The target is phosphatidylserine/phosphatidylglycerophosphate/cardiolipin synthase.

Target sequence: MTTFAIDGVRINPATDRVTHVRWAPVDLRTHEWLSPTAIVEVAEVVRAIHAGDVGWSLFTLGGARFLGPKIKIVTHTNGPDGIDTEDPDGSVEKSMDDLPQV

Starting nanobody: QVQLVESGGGSVQAGGSLRLSCAASGYPISRLRMAWFRQAPGKGDERVAVILTKQGLTNYADSVKGRFTISQDNAKNTVYLQMNSLKPEDTALYYCASARRLLDGGSYDNWGQGTQVTVSS

Here is the predicted structure of the unmutated complex.
């Protein structure tokens, strides 16, 4: 199991879907990157989660980094699976579209 | 709860221009995804323009691209649709919608009641 973080997204405004992310493995205790970040297609994230990896959104506020919601897989009726952030009761304010565009 | 009120509709000759306004209350538009939709008689709803206000990204339906421009004024909590080079097929009820989240499939949480636009030949 690898823990990764996503700190940036590319959104297609025609579909409102995330197409790419900036990600890397992250240390959950320190919130530091364990390797350089890369921009990858969302399919690589979906594959990582299916393989048992756990993802988190990562935000920068006032120069400090904070983990946001966990990453979940979204099943699309038309097209390949995507991702979003968990919001199990509708109360979480931070989501994928609060991350910087890449 | 976000409340959306449209204004600026009316009748205009083909080739003319109108500017629609969508005034929001209850939540800052700077944190919303905002869109304009239209409903013509005998047709389904069409999303004509969207602005992802956090990202500053926009998208337009092919039928209006180059003629319509979506914009925002955060100080007035208002989104605009500038409609130029209007055609009779642009005749429709125009209404705005908002969403707090980027959700798969483009779901919208709140809807305005609409403003009529009529374009004469």

All structures and binding effects here are inferred by computation, not observed in experiments.

The first mutant, N59K (numbering runs sequentially along each chain), replaces a CDR2 asparagine that rests against the target's Pro13 and Ala14. It is predicted to diminish binding, so the starting design remains the running best. The mutant has no reliable pose, but a long, charged lysine may fit poorly against this small nonpolar patch.

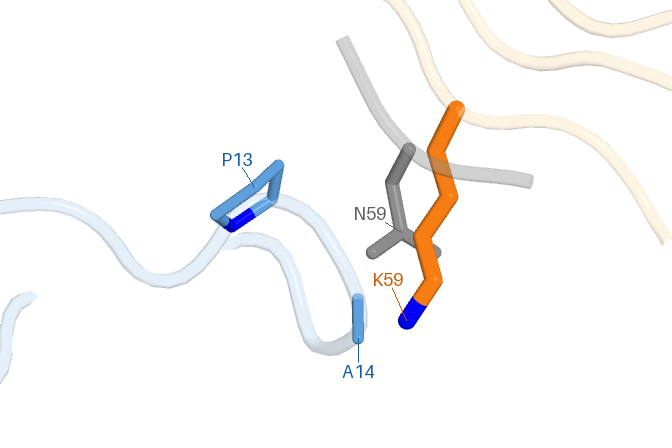
N59K beside target Pro13 and Ala14, with the old side chain gray, the new one orange and target residues blue. These views use one predicted model apiece and draw its polar contacts as dashes; only those that persist from model to model count as bonds in the text.

K54R changes a CDR2 lysine that forms salt bridges with the target's helical Asp97 and Asp98. The predicted effect is negative, and the arginine cannot be placed with confidence. Since the charge is preserved, its bulkier tip may be the problem.

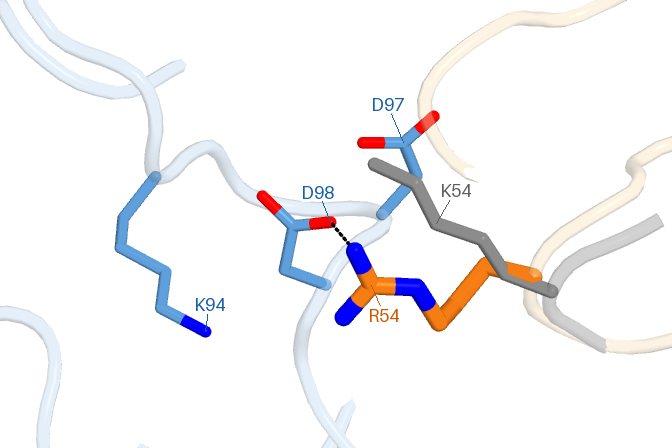
K54R with target Lys94, Asp97 and Asp98.

T58I alters a CDR2 threonine that only grazes target Pro13. The mutant is superior by the score and becomes the running best. Isoleucine makes equally little contact, so nothing local explains the gain. Elsewhere, binder Arg31 no longer sits near target Lys94, which may ease repulsion between positive charges.

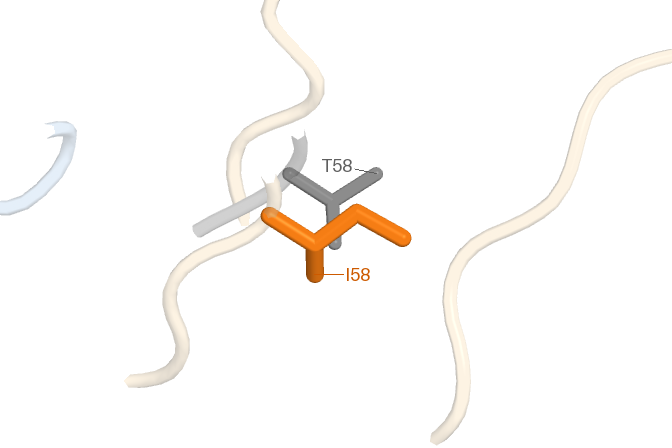
T58I, with no target residue near enough to draw.

Next, Q55N is paired with R101F. In CDR2, Gln55 touches target Ile11 and Gln101 and hydrogen-bonds to the Asp97 backbone. In CDR3, Arg101 forms salt bridges with target Asp84 and Asp87, hydrogen-bonds to Thr85 and touches Ser95. The pair is predicted to destabilize the complex greatly. No dependable pose emerges, though lost polar bonds are a plausible cause.

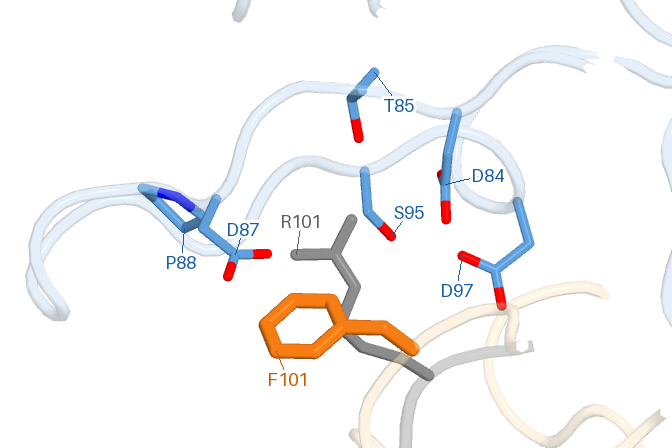
R101F among target Asp84, Thr85, Asp87, Pro88 and Ser95.

Q55N alone shortens the same glutamine by one carbon. It is inferior by the score, though less so than the pair, suggesting that R101F added to that loss. The new contacts are uncertain, but asparagine may fall short of the target's Asp97 backbone.

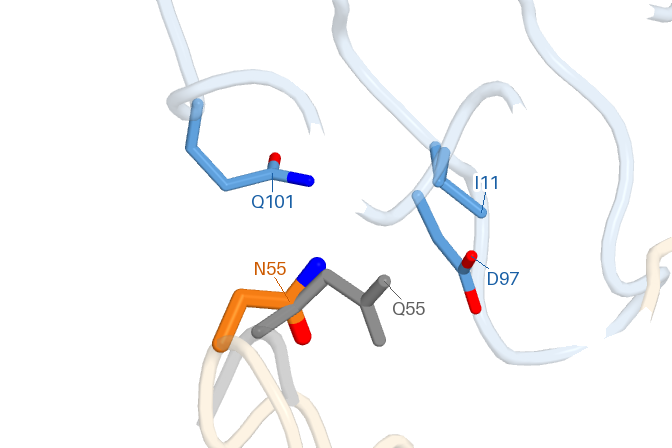
Q55N with target Ile11, Asp97 and Gln101.

Q55N now comes with two CDR3 edits, L102F and L103R. Binder Leu102 lies against target Ile11, Asp16 and Asp97, with a hydrogen bond from its backbone to Asp97, while binder Leu103 merely brushes target Asp84. The combination is predicted to boost binding greatly, and all three edits join T58I in the running best.

Binder Phe102 keeps the leucine's neighbors, adds target Val18 and Met96, and moves its backbone hydrogen bond to Ser95. Binder Asn55 retains only target Gln101, and binder Arg103 hardly reaches target Asp16 and Asp84. Meanwhile, Arg33 in CDR1 leaves target Asp16 to bond with Ser95, Asp97 and Asp98, and binder Leu52 loses target Pro13. A larger ring filling a hydrophobic patch is a likely explanation, but no mutant isolates it.

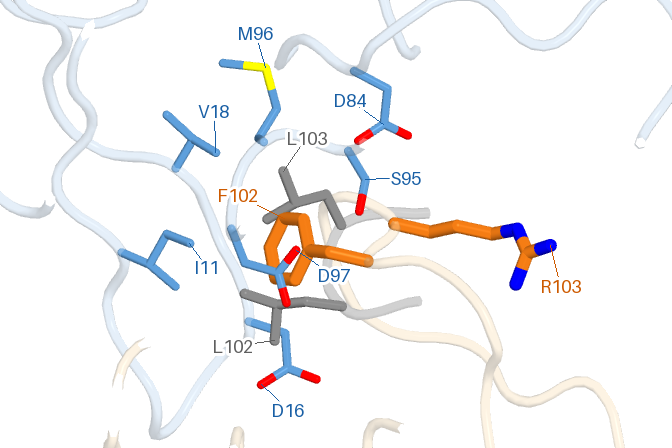
L102F and L103R with target Ile11, Asp16, Val18, Asp84, Ser95, Met96 and Asp97.

Another mutant combines L57F, R101N and R103L. Leu57 in CDR2 covers target Ile11 and Pro13, and binder Arg103 makes little contact. Binder Arg101 now pairs with target Asp87 and hydrogen-bonds to the backbones of Thr85, Val92 and Lys94. The predicted effect is strongly negative, and the pose is unresolved. Asparagine probably cannot span the arginine's network, although the other edits may contribute.

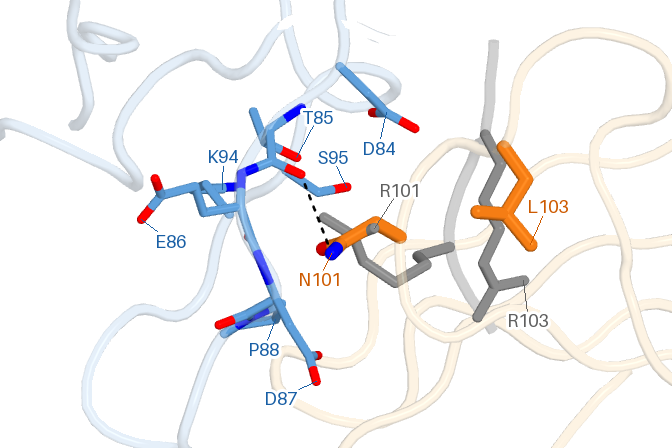
R101N and R103L near target Asp84, Thr85, Asp87, Lys94 and Ser95.

K54A, R100S and G105R are tried together. Binder Lys54 and Arg100 form salt bridges with target Asp98 and Glu93, respectively, while Gly105 in CDR3 bonds backbone to backbone with target Asp16. By the score, this mutant is far inferior to the running best. Its placement is unclear, but removing the charge pairs and crowding the glycine's site could both be costly.

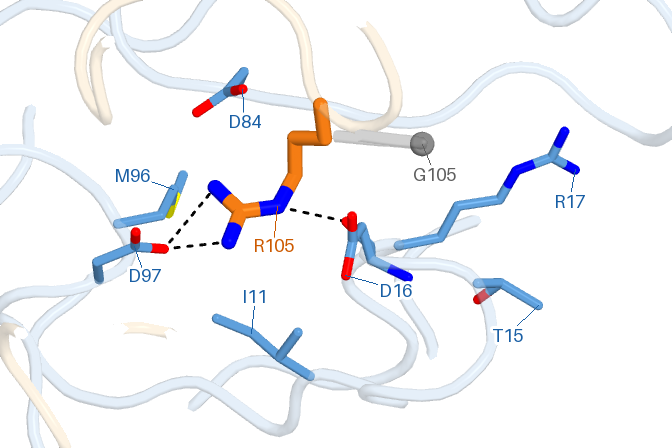
G105R near target Ile11, Thr15, Asp16 and Arg17.

Y108T replaces a CDR3 tyrosine that scarcely meets target Asp16. The edit is predicted to diminish binding sharply and leaves no trustworthy pose. Target contacts do not explain this; perhaps the ring supports the shape of CDR3.

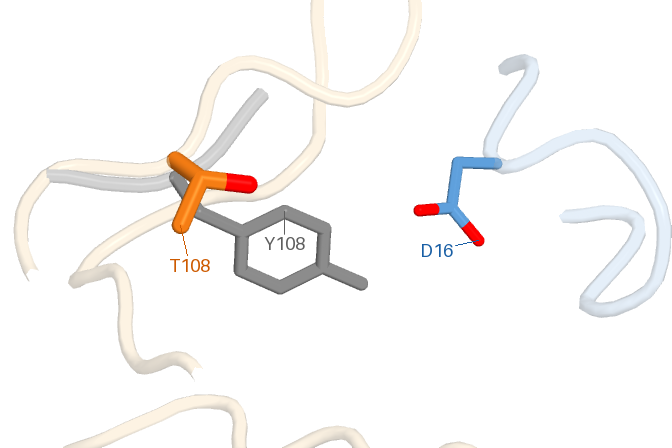
Y108T laid onto the earlier design's pose, beside target Asp16.

G105T changes only the glycine whose backbone pairs with target Asp16. It is predicted to destabilize the complex severely. Although the new geometry is uncertain, a branched side chain may block this close approach or disfavor a backbone bend that glycine allows.

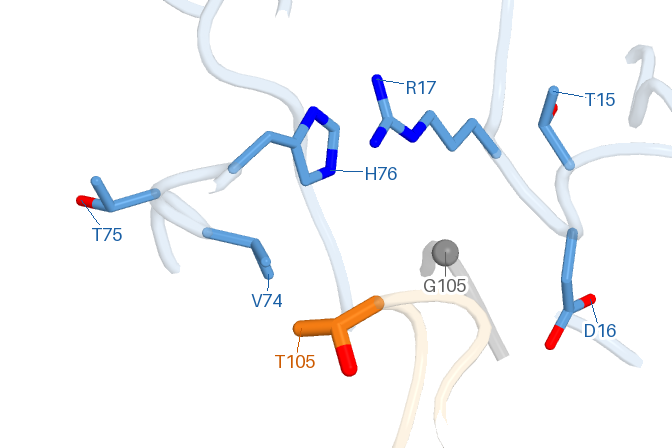
G105T with target Thr15, Asp16, Arg17, Val74 and His76.

D104Y replaces the neighboring CDR3 aspartate, which forms a salt bridge with target Arg17 and hydrogen-bonds to His76 and the Val18 backbone. Its own backbone bonds to target Asp84. The predicted effect is large and negative. Tyrosine finds no convincing position, and a bulky neutral ring probably cannot stand in for a compact carboxylate here.

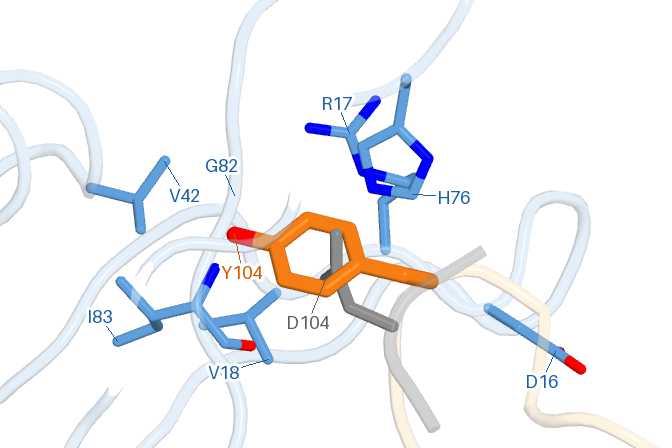
D104Y laid onto the earlier design's pose, near target Arg17, Val18 and His76.

F102P with R103L removes both the ring lying against target Ile11, Val18 and Met96 and the lightly engaged arginine beside it. This mutant is far inferior by the score and has no settled pose. Proline covers less surface, lacks a backbone NH and restricts the loop, so it is the likelier cause, though the edits are not separated.

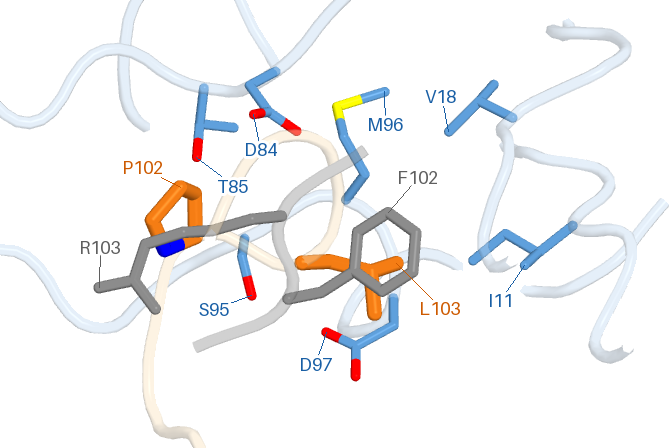
F102P and R103L laid onto the earlier design's pose, near target Ile11, Val18, Asp84 and Met96.

L52F is then combined with R101F. Leu52 in CDR2 has no consistent target contact, whereas binder Arg101 still holds target Asp87 and the nearby backbone. Together the edits are predicted to stabilize the complex, and both enter the running best.

Binder Phe52 settles against target Ile11 and Pro13, and binder Phe101 against target Pro88, Glu93 and Ser95. In CDR1, Arg33 gives up its bonds to target Ser95, Asp97 and Asp98. Binder Arg31 engages target Asp98 and the Glu93 backbone, although it again approaches Lys94. Aromatic rings often stack well on prolines, which may offset the lost polar bonds. R101F appeared harmful earlier, so either its changed surroundings suit it better or L52F outweighs its cost.

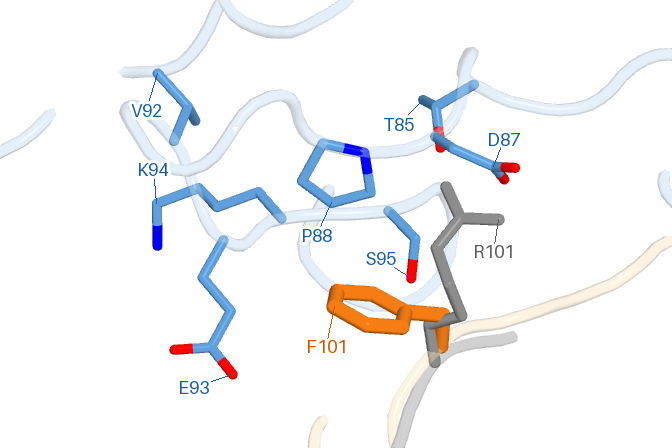
R101F among target Thr85, Asp87, Pro88, Glu93 and Ser95.

F102P and G105R alter the ring on the target's Ile11, Val18 and Met96 patch and the glycine paired with target Asp16. They are predicted to diminish binding greatly. Binder Pro102 only skims target Asp84, and binder Arg105 bonds to the backbone of target Ala14 instead. CDR1 contacts also shift, with Tyr27 losing its hydrogen bond to target Glu93. New salt bridges from binder Arg31 and Arg33 apparently cannot make up for the lost CDR3 contacts.

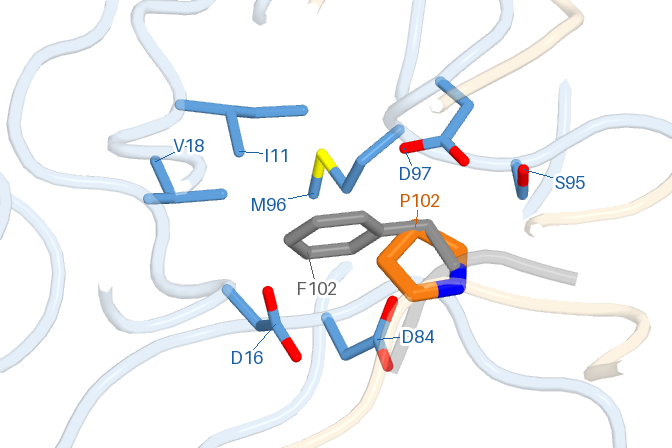
F102P with target Ile11, Val18, Asp84, Ser95 and Met96.

F102R with D104F replaces that same ring along with the aspartate that engages target Arg17 and His76. The predicted effect is strongly negative. No pose is well supported, but the edits plausibly mismatch both sites, putting charge on a hydrophobic patch and a nonpolar ring among polar partners.

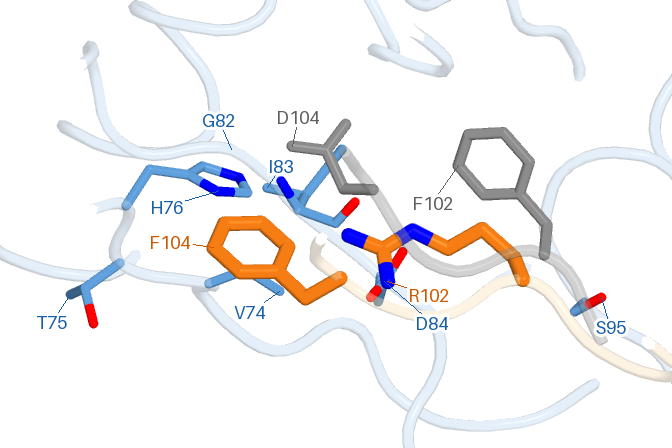
F102R and D104F laid onto the earlier design's pose, near target Val74, His76, Asp84 and Ser95.

L57E and F102T change two binder residues that share target Ile11, with the leucine also touching Pro13 and Gln101. The mutant is far inferior by the score, and its contacts cannot be assigned reliably. A charged glutamate and a small threonine would probably both cover this nonpolar surface poorly.

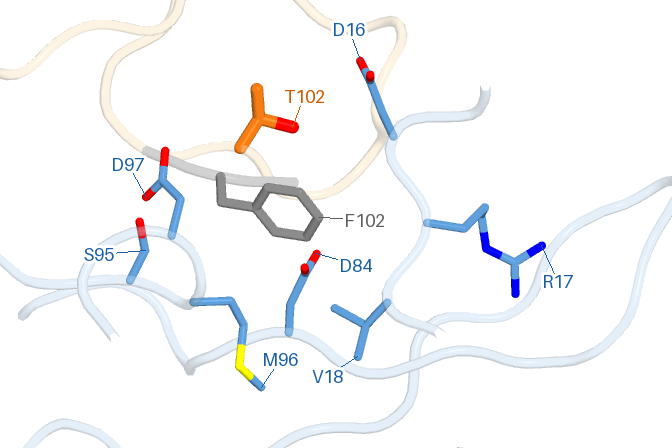
F102T laid onto the earlier design's pose, near target Asp16, Val18, Ser95, Met96 and Asp97.

The best design overall carries L52F, Q55N, T58I, R101F, L102F and L103R. It is far superior to the start by the score, and its interface is predicted with confidence.

Final sequence: QVQLVESGGGSVQAGGSLRLSCAASGYPISRLRMAWFRQAPGKGDERVAVIFTKNGLINYADSVKGRFTISQDNAKNTVYLQMNSLKPEDTALYYCASARFFRDGGSYDNWGQGTQVTVSS

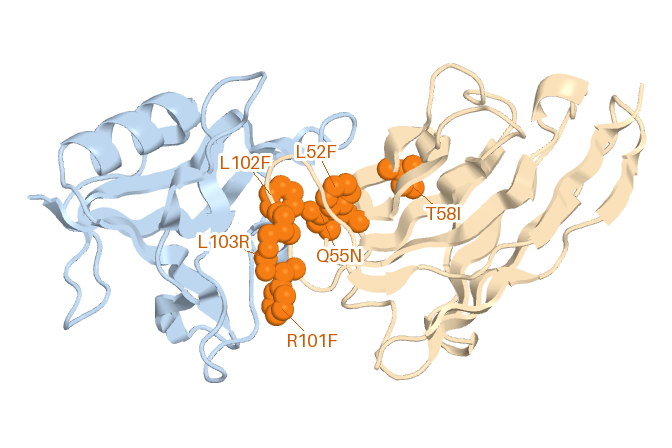
The whole final complex, with the target pale blue, the binder pale orange and side chains that differ from the start as orange spheres.

The predictions favor a binder with a hydrophobic center surrounded by matched charges. Phenylalanine at binder position 102 covers target Ile11, Val18 and Met96, while binder Phe52 and Leu57 cover target Ile11 and Pro13. Binder Phe101 meets target Pro88, though all three new phenylalanines earn their support only in combinations.

Around this center, the favored design places Arg31, Arg47, Lys54, Arg100 and Arg103 opposite the target's acidic Asp98, Asp16, Asp97/Asp98, Glu93 and Asp87, respectively. Binder position 104 calls for the opposite charge, a small aspartate facing target Arg17 and His76. The predictions also favor keeping the binder's Gly105 for backbone pairing and its compact Asn59, as well as Ile58 and Tyr108, whose value direct contacts do not explain. They argue against proline, charged or small polar residues at 102, aromatic rings at 104, added bulk at 105, and even the conservative exchange of lysine for arginine at 54.